Designing a minibinder against the flagellar biosynthesis repressor FlbT

Target, bacterial FlbT: MALKVELKPHEKILIGECVITNGDQRTRFIVEGSAPILREKDIMTLERADTPAKRIYFAVQLMYTSRDPRAHHDAYFSLIRDIVQAAPSAWPHVEIINNHILTGELYKALKQVQKLISYEQDLLADAARD

Starting binder: SARRRFLRYLRRLRRLARRLRRAARALRRSGRMSREAAHDVILFLLHVELHVNHIIREVERGEGDLGEEVREVRGHARKLRRLQRALRRMAR

Predicted starting complex, target first:
């Protein structure tokens, strides 16, 4: 499968296990193959993963981009157990994420974790008002 | 062959884990299992399925340390059989 990519100046893209940072000018190229690809807006960094749901995103991102996804399963399930115990209402999100992980659809799992992050932010906003 | 027999065993174990997940959901819906217990059981079973999927892929590719994988799988099998008995008791 061929993917056309256009990067803005200084935009980052993750391909495989590599992060590529564009130079001073817009760049266009074609990626052929099955390597994982994440645009800059979808890349979670360890420094930014400062909530339980963001840490879950980071774990799934590692499964997606790593040659050895199994190395990250223990951390993922530990984080999921914690969030479900703290907020049982998160379970419907967790079910969808887990189904995607089980079928190997890790990019779809990441998109679903974005929804879990949004839900978490809503919960935190509600708690702050009280 | 030994490899083919191991693959059949792994697939059988995966099917058992899937059945137990469905059973846990049913017990939760009928009120015979608490939400918290059902969530814990389901997460454990998904973790086992994911691990078994990984081992299946390695064995199909001719990779991995077969001795260590057999040991890990036997541990899972023991836990699954204990869980199966517990869930059957709850269904009564």
């Amino acid at each position: 499968m061929a993917l056309k990519v256009e990067l803005k100046p200084h935009e980052k893209i993750l391909i495989g296990e590599c992060v590529i940072t564009n130079g001073d000018q817009r760049t266009r190229f074609i990626v052929e193959g099955s390597a994982p690809i994440l645009r800059e807006k979808d890349i979670m960094t360890l420094e930014r993963a400062d909530t339980p749901a963001k840490r879950i995103y980071f774990a799934v991102q590692l499964m997606y981009t790593s040659r050895d996804p199994r190395a990250h399963h223990d951390a993922y399930f530990s984080l999921i157990r914690d969030i479900v115990q703290a907020a049982p209402s998160a379970w419907p999100h967790v079910e969808i994420i887990n189904n995607h992980i089980l079928t190997g659809e890790l990019y779809k799992a990441l998109k679903q974790v974005q929804k879990l992050i949004s839900y978490e932010q809503d919960l935190l906003a509600d708690a702050a008002r009280d | 062959s030994a490899r083919r027999r191991f693959l059949r065993y792994l697939r059988r174990l995966r099917r058992l884990a899937r059945r137990l997940r469905r059973a846990a959901r049913a017990l939760r819906r009928s009120g015979r299992m608490s939400r918290e217990a059902a969530h814990d059981v389901i997460l454990f079973l998904l973790h086992v399925e994911l691990h078994v999927n990984h081992i299946i892929r390695e064995v199909e590719r001719g990779e991995g340390d077969l001795g260590e994988e057999v040991r890990e799988v036997r541990g899972h099998a023991r836990k699954l059989r204990r869980l199966q008995r517990a869930l059957r008791r709850m269904a009564r």

Every structure and binding outcome here is a prediction from computer modelling, not a measurement.

Variant 1. Would I regret ordering E49D+L50V? Result: probably, as predicted binding is far worse. In the starting binder's second helix, E49 rests against target L102, and L50 against target H73, F77 and I101. Both changes shorten a side chain, and the variant has no reliable modelled pose. Lost reach may be the cause, but neither change can be blamed individually.

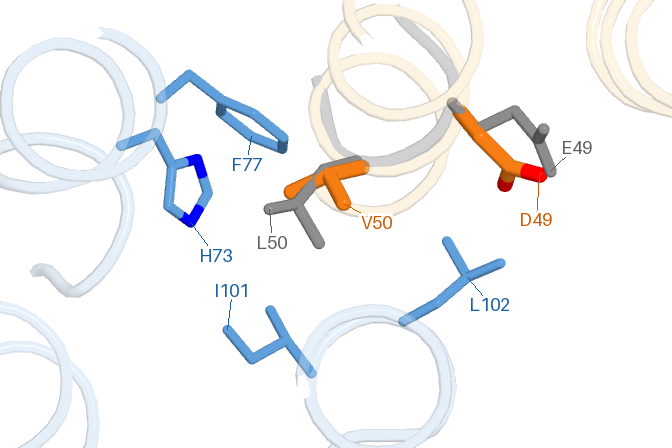
E49D+L50V laid onto the earlier pose near target H73, F77, I101 and L102, with old side chains gray, new ones orange and target residues blue. The close-ups each come from a single predicted structure, whose polar contacts are dashed; the text follows the consensus of the predictions, so the two can differ.

Variant 2. Is N53R worth pursuing? Result: no, it is predicted to bind worse. Binder N53, in helix 2, only grazes target L102, whereas arginine hydrogen-bonds to the backbone of I101 and L102. Binder E72 gains a salt bridge with target R70, but binder E58 comes near the like-charged target D68. That repulsion, or arginine's bulk, may outweigh the new bonds.

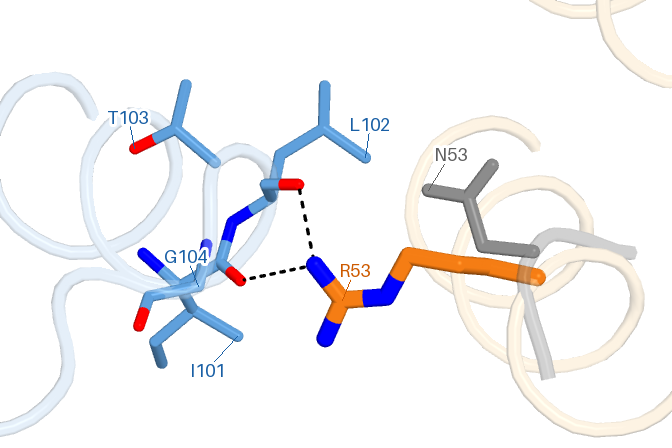
N53R beside target I101, L102, T103 and G104.

Variant 3. What is the verdict on H47D? Result: unfavorable, with weaker predicted binding. Binder H47, midway along helix 2, hydrogen-bonds to target D74 and lies against D74 and F77. Aspartate keeps the F77 contact but replaces the bond with a pairing of negative charges, the likely cause. The starting binder remains the best design so far.

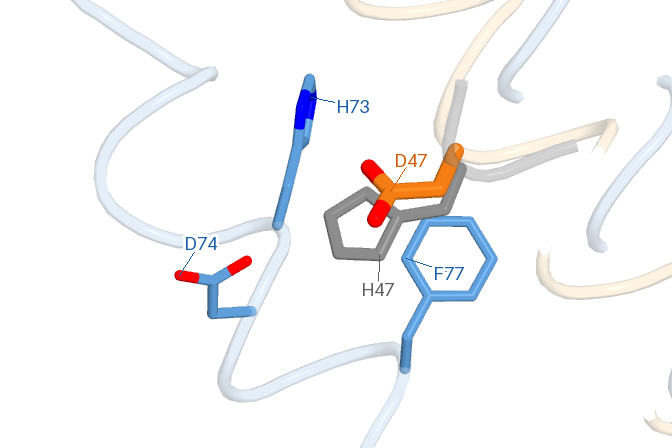
H47D with target H73, D74 and F77.

Variant 4. Does F44T make a better, worse or equivalent binder? Result: a better one, by prediction. Binder F44, in helix 2, has no lasting contact with the target. Threonine hydrogen-bonds to target R81, and binder D40 gains a salt bridge to the same arginine, although binder L50 loses touch with target F77. A small polar group seems to suit this charged spot. F44T is carried forward.

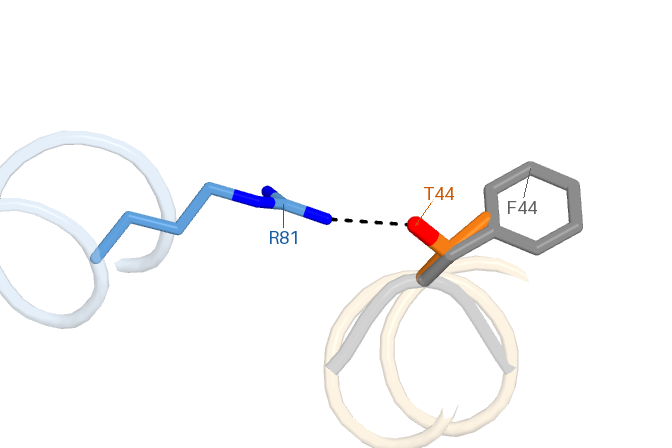
F44T next to target R81.

Variant 5. Would ordering L46I be a cause for regret? Result: no, predicted binding improves. Binder L46, in helix 2, sits against target F77 and N98, and isoleucine also reaches L102. Binder L50 regains target F77, while binder L43 loses F77 and binder H47 loses target H73. Branching closer to the backbone may fit this largely hydrophobic patch better. L46I joins F44T in the best design so far.

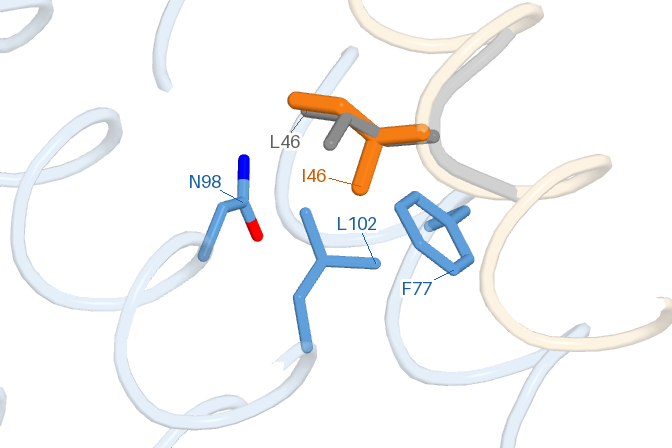
L46I among target F77, N98 and L102.

Variant 6. Does T44D+H51D merit pursuing? Result: yes, it is expected to bind better. At binder position 44, the hydrogen bond to target R81 becomes a salt bridge. Further along helix 2, H51 hydrogen-bonds to target R70; D51 stays against R70 but bonds to target H73. Binder E58 also gains a salt bridge with R70. Acids plausibly complement these arginines, though the credit cannot be divided. Both changes are kept, and later variants build on D44, I46 and D51.

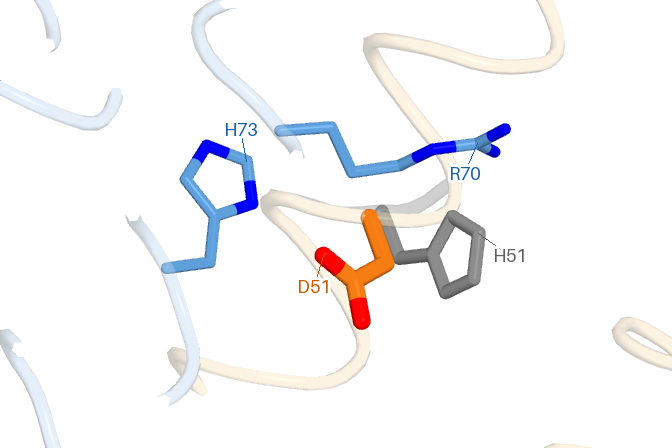
H51D with target R70 and H73.

Variant 7. What is the verdict on L43Y+I46V? Result: unfavorable, with much weaker predicted binding. Both residues keep their target partners: I80, R81 and W91 for position 43 in helix 2, and F77, N98 and L102 for position 46. Elsewhere, binder H39 loses target V84, and binder H47 loses its hydrogen bond to target D74. A bulkier residue beside a smaller one may unsettle the helix's fit, but the contacts do not explain so large a drop.

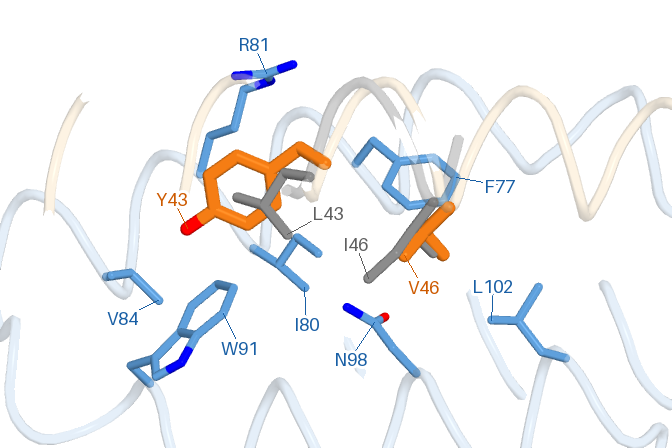
L43Y+I46V with target F77, I80, R81, W91, N98 and L102.

Variant 8. Is R21V+L50K better, worse or equivalent? Result: far worse in the prediction. Binder R21, in helix 1, only brushes target L102, while binder L50 nestles among target H73, F77, I101 and L102. The variant cannot be placed on the target with confidence. Burying a charged lysine there is the likelier problem, and variant 1 also altered L50, but neither variant tests that position alone.

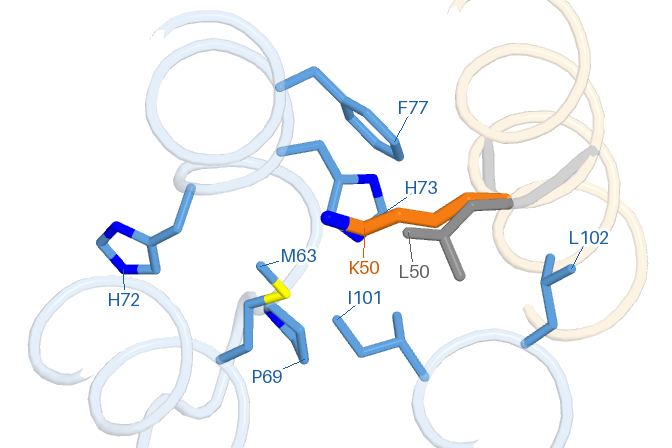
L50K laid onto the earlier pose near target H73, F77, I101 and L102.

Variant 9. Would I regret ordering H76Y? Result: not really, as predicted binding is about the same. Binder H76, in helix 3, has no persistent target contact, and tyrosine only skims target R70. Binder I55 comes against R70 while binder E58 loses its salt bridge there, perhaps an even trade. The change is not kept.

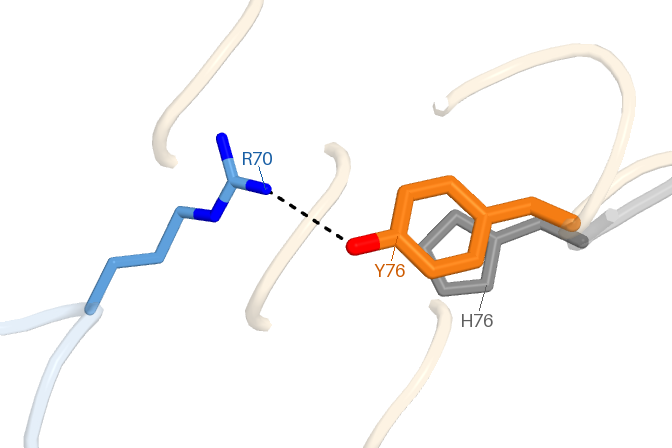
H76Y near target R70.

Variant 10. Is R4Q worth following up? Result: not for binding, which is predicted to stay much the same. Near the start of the binder's first helix, neither arginine nor glutamine holds a contact with the target, so removing the charge presumably matters little. R4 stays.

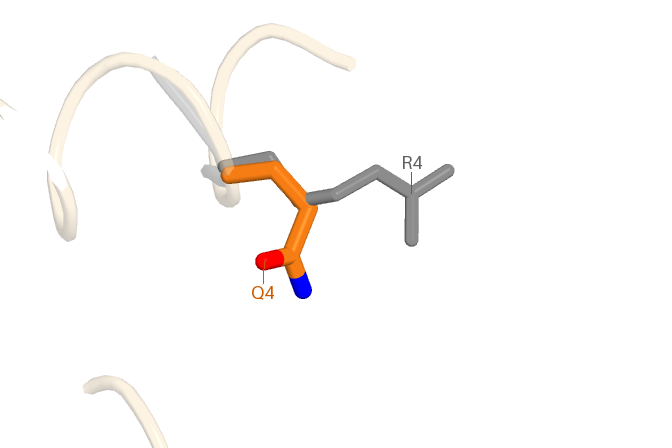
R4Q, with no target residue close enough to be drawn.

Variant 11. How is L43F judged? Result: indifferent, with no real change in predicted binding. Phenylalanine keeps leucine's contacts with target I80, R81 and W91 and adds F77 and V94, but binder H47 loses its hydrogen bond to target D74. These effects may cancel. An aromatic ring evidently can fit, so variant 7's drop more likely involves the tyrosine hydroxyl, I46V or their combination. L43 stays.

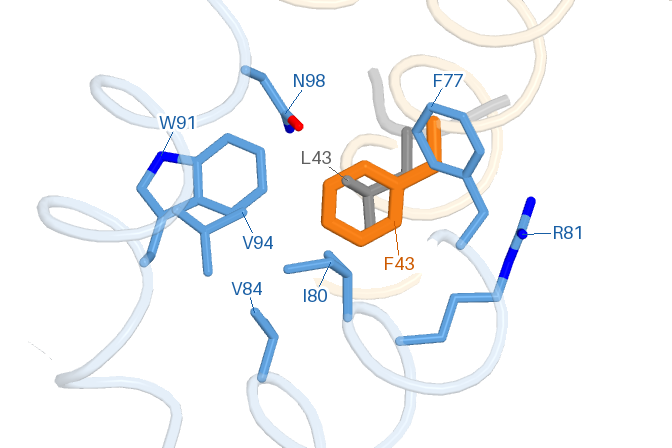
L43F among target F77, I80, R81, W91 and V94.

Variant 12. Does I42D come out better, worse or equivalent? Result: roughly equivalent, as modelled. Binder I42, in helix 2, leans on target W91, and so does aspartate. Binder R25 loses its salt bridge with target E95, and binder I55 picks up target R70. Tolerance of a charge suggests that position 42 is partly exposed to solvent. The change is not adopted.

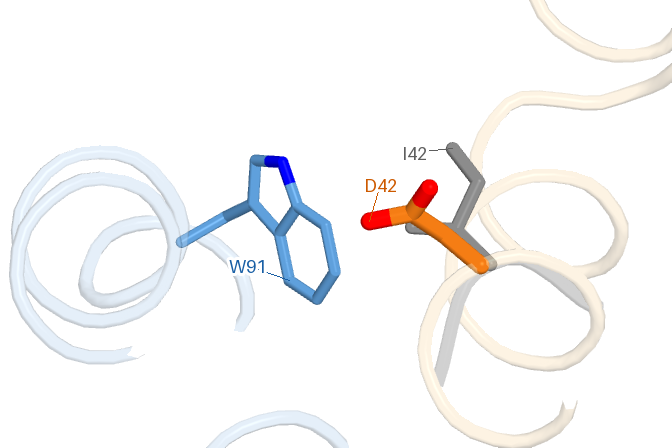
I42D beside target W91.

Variant 13. Is D40Q an order I would regret? Result: not really, since predicted binding hardly moves. Binder D40, early in helix 2, forms a salt bridge with target R81, whereas glutamine simply lies against R81 and Q85. Binder D44 still pairs with R81, which may make the other acid dispensable. D40 stays.

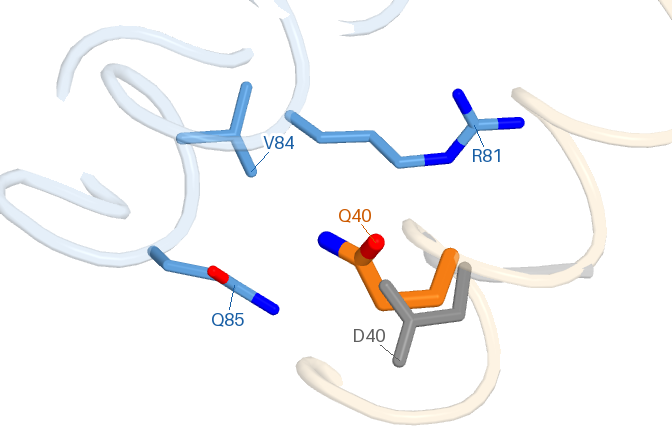
D40Q with target R81, V84 and Q85.

Variant 14. Is E49P+D51A worth pursuing? Result: no, it is computed to bind worse. Proline keeps position 49's contact with target L102, but alanine gives up D51's contact with target R70 and its hydrogen bond to H73. Proline also tends to disrupt helices, so either change could be responsible. Neither is kept.

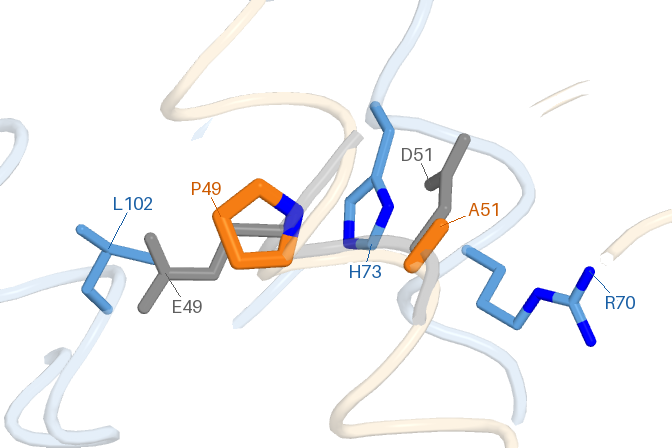
E49P+D51A with target R70, H73 and L102.

Variant 15. What is the verdict on H54F? Result: indifferent, with similar predicted binding. Binder H54, late in helix 2, rests on target P69 and R70, and phenylalanine adds H73. Either ring appears to cover this spot adequately, and H54 stays.

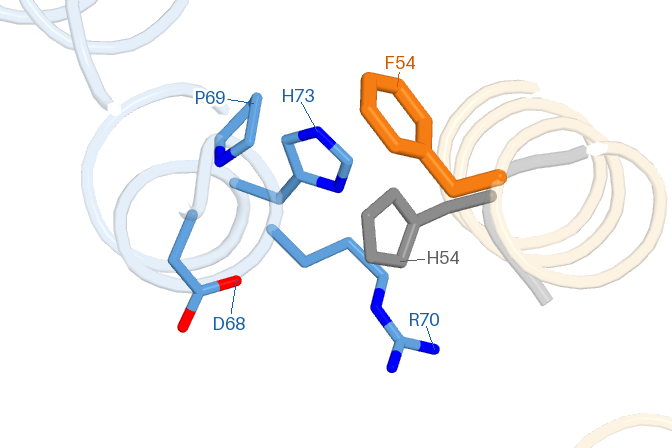
H54F near target D68, P69, R70 and H73.

Variant 16. Is H39L better, worse or equivalent? Result: a worse binder, by prediction. Binder H39, early in helix 2, touches target V84 and W91, while leucine retains only W91. Histidine's flat ring may span these residues better. The change is dropped.

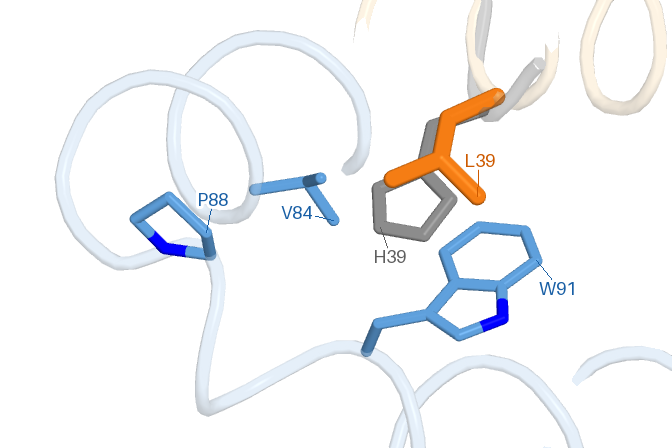
H39L with target V84, P88 and W91.

The best design overall is variant 6, carrying F44D+L46I+H51D relative to the start. It is predicted to bind far better than the starting binder, with a confidently modelled interface.

Final binder: SARRRFLRYLRRLRRLARRLRRAARALRRSGRMSREAAHDVILDLIHVELDVNHIIREVERGEGDLGEEVREVRGHARKLRRLQRALRRMAR

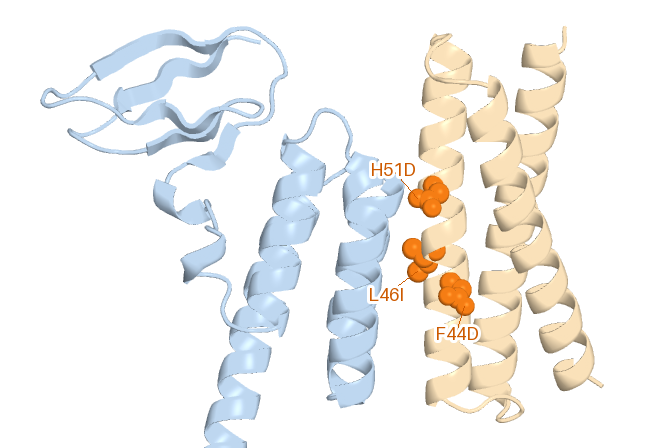
The final complex, with the target pale blue, the binder pale orange and the side chains that differ from the start as orange spheres.

Against FlbT, the predictions favor a helix with a hydrophobic center and polar flanks, supplied here by the binder's helix 2. Its center wants leucine or phenylalanine at 43 against target I80, R81 and W91, isoleucine at 46 against target F77, N98 and L102, and leucine at 50 against target H73, F77, I101 and L102. Histidine is favored at binder 39, spanning target V84 and W91, and at 47, facing target D74. On the flanks, the predictions favor a small polar or acidic residue at 44 for target R81, and the best design pairs D44 with D51, beside target R70 and H73.

Binder positions 4, 40, 42, 54 and 76 tolerate the changes tried, and the salt bridges from binder R25, D40 and E58 each appear dispensable. The predictions argue against an acid at 47, arginine at 53 and leucine at 39. On the less certain evidence of paired changes, they also discourage shortening or charging L50, shortening E49, and combining L43Y with I46V or E49P with D51A.